# Side-chain requirements of a minibinder for a DUF4198 protein

The starting design is a helical minibinder of 81 residues set against a DUF4198 domain-containing protein from Alphaproteobacteria. All structures and outcomes are computed, and none has experimental confirmation.

Target: MRLRIVLLALLAGLGDGGVAEAAPGYEILFREGVLDGMAEGSELAYSVARAGRSAPERAGEAPLAGSPQALVLALRPGDEVELTVEDGQHRQQAGRFPASVGNPLIMYFLETVLRDMANQAGGSPFYIRNRIKEAMLAEAEVRPVTLSLAGGETVTGQELVLHPFAEDAARDRMAGFADLAITAQVSDAVPGWYYTLRASAPAPDGSDGPGYTNAITFVPGAAE

Starting design: MDKTEKKIKKEVKEKIKKLSKEEKKEVLEDDLRAVKDFYYSYKLIYNATPKKKKKTKKDIKAFIENLDKTIKVLELLLKEL

Predicted starting complex, target first:
């Protein structure tokens, strides 16, 4: 540990003044055992804020309306977790997953962002998924952050940001998604690990719209 | 079909039993799309998981196999409509 601190001191001159460290984004995003402390029957709730434009070939369809407003992760018997999506008055099961493969929120989030990008900017889902994977396998800058929980309590977490298309040769054809940023904020103090999962991309050049956003944020429960 | 696929088929048929034929087709197609998306994403995570994390890699692989069986069952049910 202390020998690593000496080695990292050679790199610390490149940081932003905090304790910024390099780590594979995969290790942060897919940390093992993040649901191990959940009791059967417990639930985690997340708020969702999502906006963007329809893809050109889908002109005449409603904008990104009907986006989920909430997600609920419930631990079921047999170490199974169930993810449920709420979009107004509708509740829909998004899937059932073994708890041992982690919190499925990250996979739901990434697949949603991937689908939104394909719909709005075009491109193959396989291409987009592979570029996101490559970004997760690369070293990412990880910085400490302060996160707010219930009752005004704050805890320390980690933040990372991925830019899967920053150097993509097809940047000019991505309708602002060339600058897609995927941000994760995580903490041991947050049940289920994820505090925020956010994706954002600017509006296309010459557009007055707000661009694309998809943010999933942990809702601190009434557990006291 | 093996026992797992038969169990999946029974569960899916129960989920959709009160739906019209058109509604069954829509639900099955939506489910198939979603399960395929998860299948590909968990395959990527499996390949990215270090070999030293044997239990995690094994559990992900087992889940991928269940997703594959679910895809086969959904495709069969769509064909049977």
């Amino acid at each position: 540990m202390r020998l690593r601190i000496v080695l990292l001191a050679l790199l610390a001159g490149l940081g932003d003044g905090g304790v910024a460290e390099a780590a594979p984004g995969y290790e942060i995003l897919f940390r093992e055992g993040v649901l191990d402390g959940m009791a059967e029957g417990s639930e985690l709730a997340y708020s969702v804020a999502r906006a963007g434009r329809s893809a050109p070939e889908r002109a005449g369809e409603a904008p990104l309306a009907g986006s989920p407003q909430a997600l609920v992760l419930a631990l079921r018997p047999g170490d199974e977790v169930e993810l449920t999506v709420e979009d107004g008055q509708h509740r829909q099961q998004a899937g059932r997953f073994p708890a041992s493969v982690g919190n499925p929120l990250i996979m739901y989030f990434l697949e949603t962002v991937l689908r939104d990008m394909a719909n709005q900017a075009g491109g193959s889902p396989f291409y987009i998924r592979n570029r996101i994977k490559e970004a997760m396998l690369a070293e990412a800058e990880v910085r400490p952050v302060t996160l707010s929980l219930a009752g005004g309590e704050t805890v320390t977490g980690q933040e990372l940001v991925l830019h899967p298309f920053a150097e993509d040769a097809a940047r000019d054809r991505m309708a602002g998604f060339a600058d897609l940023a995927i941000t994760a904020q995580v903490s041991d103090a947050v049940p289920g690990w994820y505090y925020t999962l956010r994706a954002s991309a600017p509006a296309p050049d010459g557009s007055d719209g707000p661009g694309y956003t998809n943010a999933i944020t942990f809702v601190p429960g009434a557990a006291e | 079909m093996d026992k797992t696929e038969k169990k999946i088929k029974k569960e899916v048929k129960e989920k959709i039993k009160k739906l019209s034929k058109e509604e069954k087709k829509e639900v099955l197609e939506d489910d198939l799309r979603a399960v395929k998306d998860f299948y590909y994403s968990y395959k990527l995570i499996y390949n990215a998981t270090p070999k030293k994390k044997k239990k995690t890699k094994k559990d992900i692989k087992a889940f991928i196999e269940n997703l594959d069986k679910t895809i086969k069952v959904l495709e069969l049910l769509l064909k049977e409509l």

The binder's second helix supplies most of the interface. Its F38, Y42 and I45 cover a hydrophobic patch that includes target F30, F97, V101 and M107, while its D37 and S41 meet the charged target residues E111, R115 and R129. The following loop and third helix reach target Y26, E32 and V101. Each design is compared with the parent, the best design so far.

## 1. L44G + T56K + I60W

Carrying L44G + T56K + I60W, the binder is predicted to bind far less readily. In the parent, L44 lies against target R129 and K133, T56 hydrogen-bonds to target E32, and I60 touches target V101. The variant has no reliable pose, so lost packing from glycine or crowding from tryptophan remain conjectures.

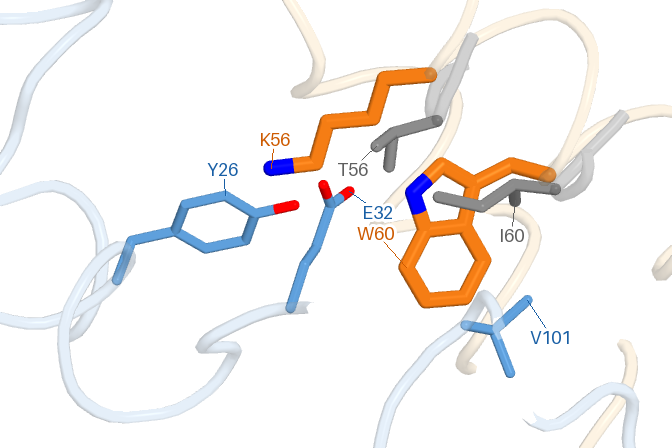
T56K and I60W near target Y26, E32 and V101, with old side chains gray, new ones orange and target residues blue. These views use one predicted model apiece and draw its polar contacts as dashes; a bond that most other predictions lack is treated as absent in the text.

## 2. L44F + K53L

With L44F + K53L in place, the modelled binder falls far short of the parent. F44 keeps target K133 but loses R129, while L53 still touches target E32. The pose shifts, and binder S41 loses its hydrogen bond to target R129. A rigid ring may fit poorly at 44, although that edit is not isolated.

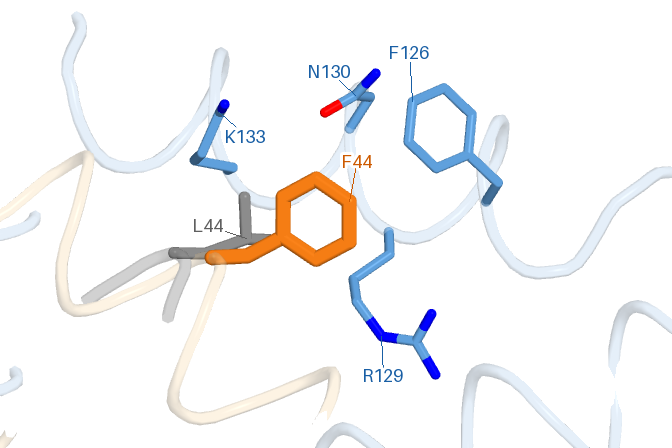
L44F beside target F126, R129, N130 and K133.

## 3. T56Y

With T56Y, the design ranks above the parent in predicted binding and replaces it. Threonine's hydrogen bond to target E32 is lost, but tyrosine packs against both E32 and V101 and bonds to the V101 backbone. Binder K53 gains a salt bridge to target E27, while binder D37 and D59 lose polar links to target R129 and S100, respectively. The ring's wider reach plausibly outweighs these losses.

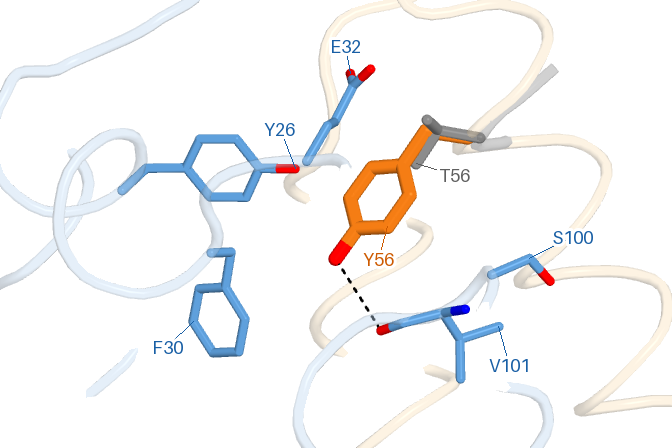
T56Y among target Y26, F30, E32, S100 and V101.

## 4. Y40F

Y40F against the parent is a tie in computed binding, and the parent stays. Without the hydroxyl, the ring still rests on target R129 but leaves F126. Neither the hydroxyl nor that contact seems to contribute much.

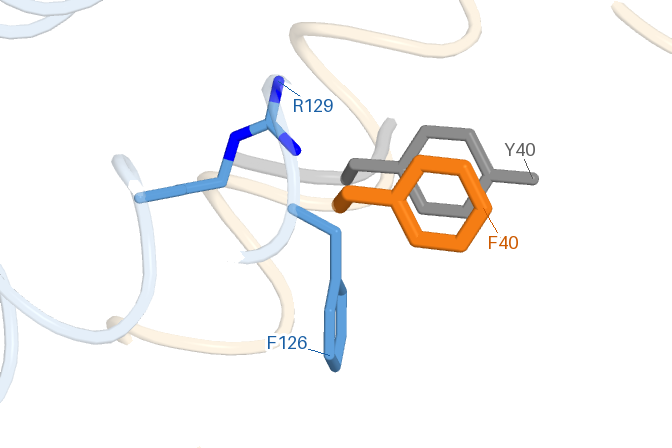
Y40F beside target F126 and R129.

## 5. D37Y + S41V

For D37Y + S41V, the prediction is essentially no change in affinity, and the parent is retained. Binder D37 gives up its salt bridge to target R115, and S41 its hydrogen bonds to target E111 and R129. In a different pose, both replacements contact target P104 and M107, and Y37 bonds to the target N103 backbone. Hydrophobic packing may compensate, but the altered pose says little about the original site.

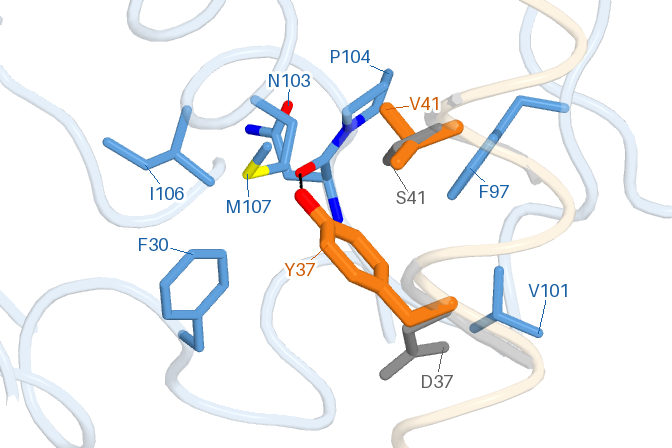
D37Y and S41V near target F30, F97, P104 and M107, with the old binder laid onto the new pose.

## 6. I45L + A48I

Against the target, I45L + A48I makes for a better predicted binder, which becomes the parent. L45 keeps isoleucine's contacts with target F30 and M107. I48 retains alanine's contacts with target Y26 and L137 and adds F30 and K133. Elsewhere, binder L44 reaches target M136 and binder D59 regains target S100, though binder S41, T49 and K53 each lose a polar link. Fuller packing at 48 is a reasonable explanation, but the edits are not separated.

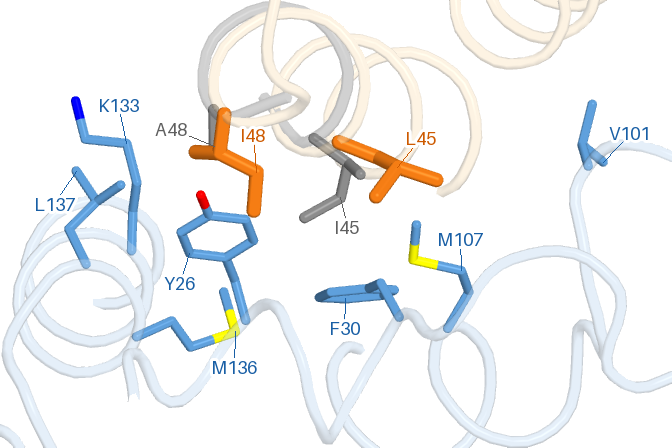
I45L and A48I among target Y26, F30, M107, K133 and L137.

## 7. S41D + Y56H

Bearing S41D + Y56H, the binder is expected to bind less readily. D41 forms a salt bridge with target R129 but replaces serine's hydrogen bond to target E111 with a close approach of like charges. H56 keeps target E32 and V101 and bonds to the target S100 backbone, while binder D59 loses its bond to S100. Either repulsion or the smaller, more polar ring could be responsible.

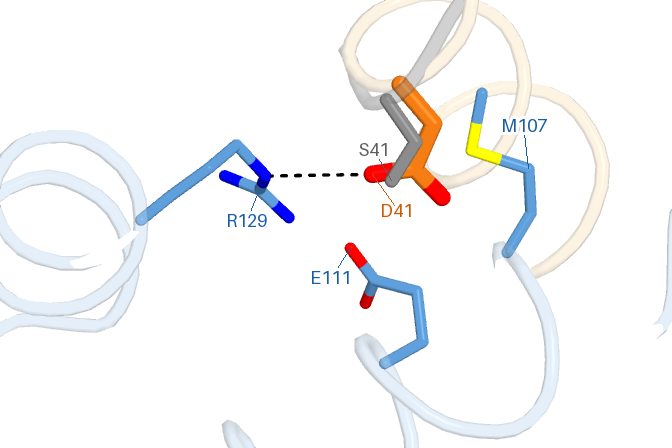
S41D beside target M107, E111 and R129.

## 8. F38V + I48L + I60H

With F38V + I48L + I60H in place, the binder appears in the model to underperform the parent by a wide margin. No dependable pose emerges. The edits shrink the side chain covering target F97 and M107, reshape the one against target Y26 and L137, and add polarity beside target V101. Any of these could disturb hydrophobic packing.

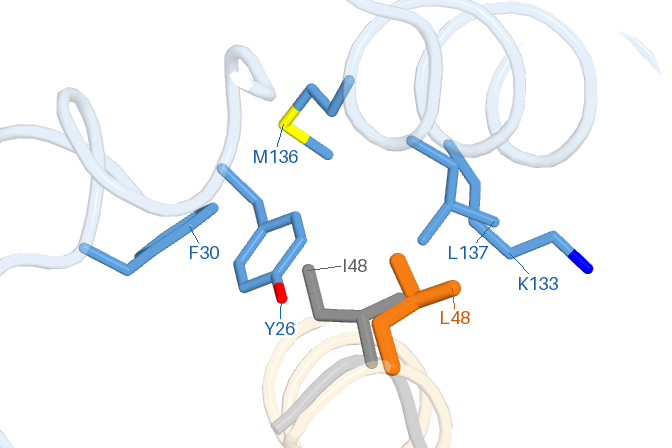
I48L near target Y26, F30, K133, M136 and L137, with the variant laid onto the earlier design's pose.

## 9. Y42L

With Y42L, predicted binding ranks far below the parent's. Y42 spans target F97, V101 and M107, and this single edit leaves the complex without a credible pose. Since leucine is also hydrophobic, the site probably needs tyrosine's size or flat ring.

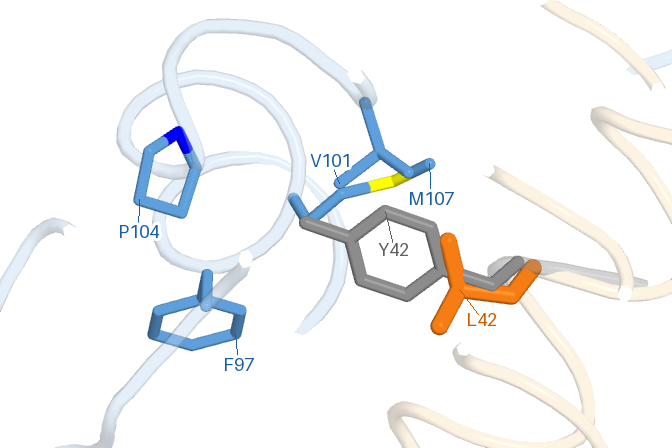
Y42L near target F97, V101, P104 and M107, with the variant laid onto the earlier design's pose.

## 10. K53A + Y56F

Between K53A + Y56F and the parent, computed binding is about even, so neither edit is kept. Position 53 only grazes target E32 before and after, and F56 packs against target E32 and V101 as tyrosine does. The benefit at 56 therefore seems to come from the ring more than the hydroxyl.

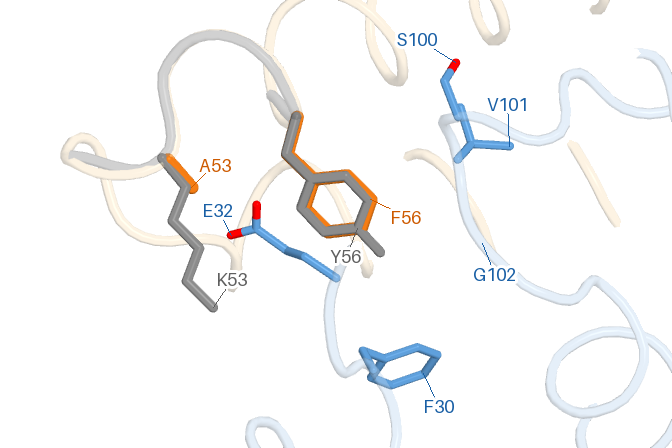
Y56F and K53A near target F30, E32, S100 and V101.

## 11. L45A

For L45A, the expected affinity is about the same, and the parent stands. Alanine keeps target F30 but loses M107. Its neighbours adjust: binder L44 reaches target F30, binder I48 exchanges target K133 for M136, and binder Y56 bonds to the F30 backbone. These adjustments may explain why bulk at 45 is dispensable.

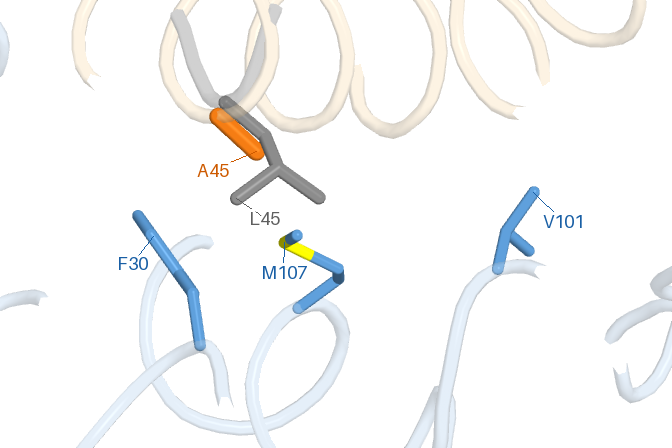
L45A beside target F30, V101 and M107.

## 12. Y40F + I48M

Y40F + I48M leaves predicted binding effectively unchanged and is not carried forward. F40 here retains both target F126 and R129. M48 keeps all of isoleucine's partners and adds target M136, which binder L44 relinquishes. The contact seems merely to pass between neighbours.

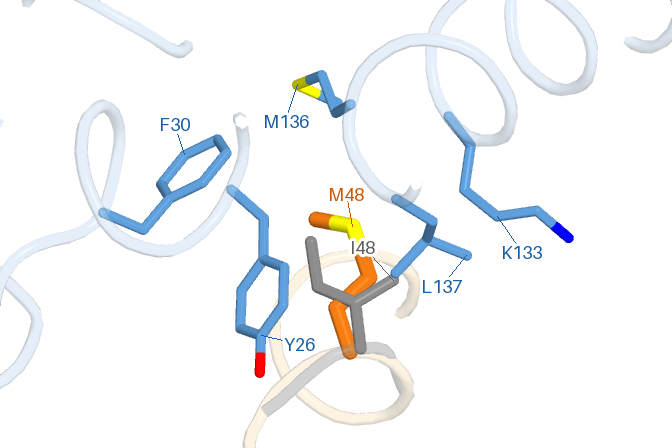
I48M among target Y26, F30, K133, M136 and L137.

## 13. D37Q + Y56K

Given D37Q + Y56K, the binder is modelled as binding less readily. Q37 removes the like-charge approach to target E111, but also the salt bridge to target R115. K56 touches target E32 but loses V101, and binder D59 loses its bond to target S100. A new salt bridge from binder K53 to target E32 apparently cannot offset these losses.

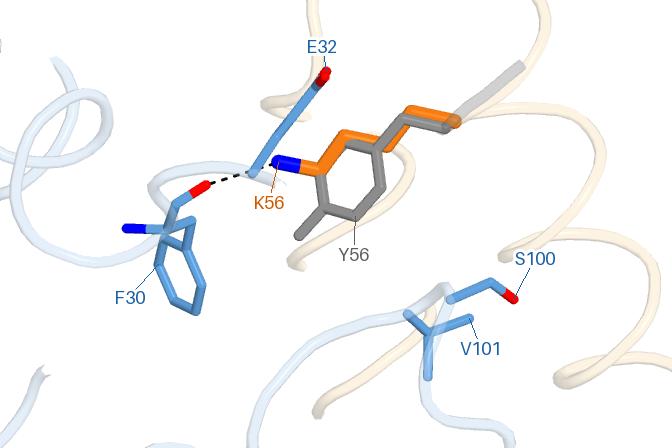
Y56K near target F30, E32, S100 and V101.

## 14. L44Y + P50Y + F63Y

With L44Y + P50Y + F63Y in place, the binder is predicted to trail the parent by far. The pose shifts. Y44 loses target M136, Y50 leaves target Y26 for E21 and A22, and Y63 loses target V101 while bonding to the target R96 backbone. Binder I48 also loses target F30. The added bulk may unseat the hydrophobic face despite new polar contacts, though no single edit can be blamed.

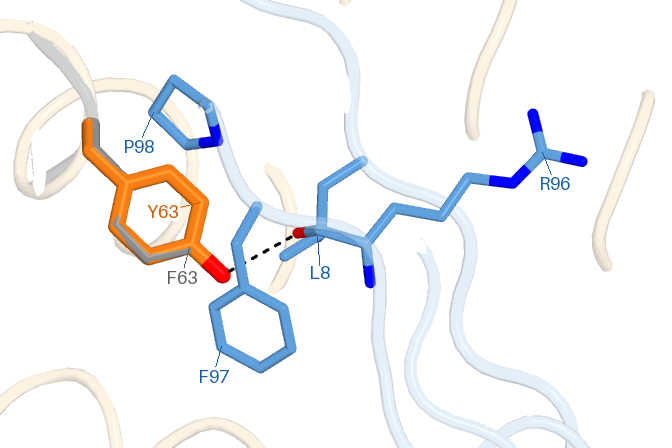
F63Y near target L8, R96, F97 and P98, with the old binder laid onto the new pose.

## 15. A34N + Y40D + L44M

With A34N + Y40D + L44M, the design ranks above the parent in predicted binding and is adopted. N34 brushes target R115, where alanine had no steady contact. D40 trades ring packing on target F126 for a salt bridge to R129, and M44 preserves leucine's contacts with target R129, K133 and M136. Binder T49 regains its hydrogen bond to target Y26 and binder K53 pairs with target E27 and E32, while binder I48 loses target F30. Better charge pairing is a plausible cause, but the credit belongs to the set.

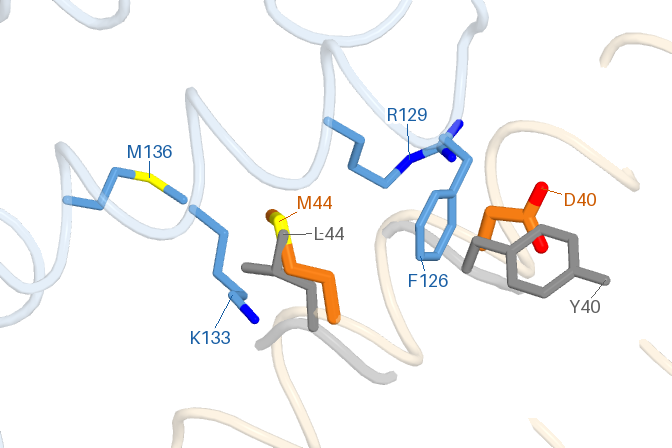
L44M and Y40D beside target F126, R129, K133 and M136.

## What the predictions favor

The best design overall combines A34N + Y40D + L44M + I45L + A48I + T56Y. It ranks far above the start in predicted binding, and its interface is modelled with confidence.

Final design: MDKTEKKIKKEVKEKIKKLSKEEKKEVLEDDLRNVKDFYDSYKMLYNITPKKKKKYKKDIKAFIENLDKTIKVLELLLKEL

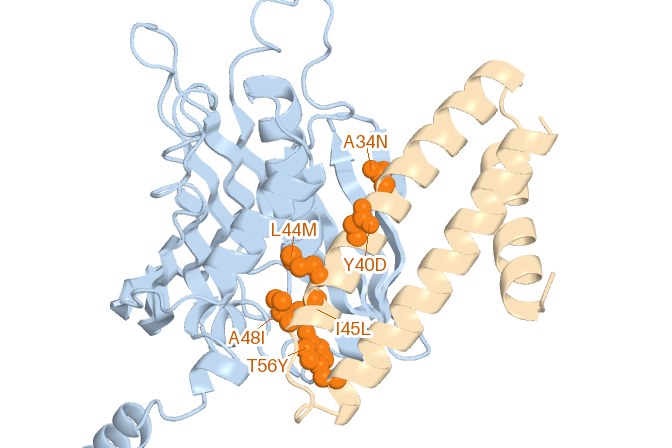
The whole final complex, with the target pale blue, the binder pale orange and side chains that differ from the start as orange spheres.

The predictions favor aromatic cover for the target patch around F97, V101 and M107. The clearest evidence is for tyrosine at binder position 42 and for tyrosine or phenylalanine at 56. Binder F38, I60 and F63 complete this face and are best retained, although they are edited only in combinations. Isoleucine or methionine at binder position 48 suits target Y26 and L137, while position 45 tolerates alanine.

Along the target's basic edge, the favored binder has aspartates at 37 and 40 facing R115 and R129, a flexible aliphatic side chain at 44, and a neutral serine at 41 beside target E111. The clearest binder edit to avoid is leucine at 42. Glycine or a ring at 44, an acid at 41, and lysine or histidine at 56 also warrant caution, since each appears only in combined edits predicted to weaken binding.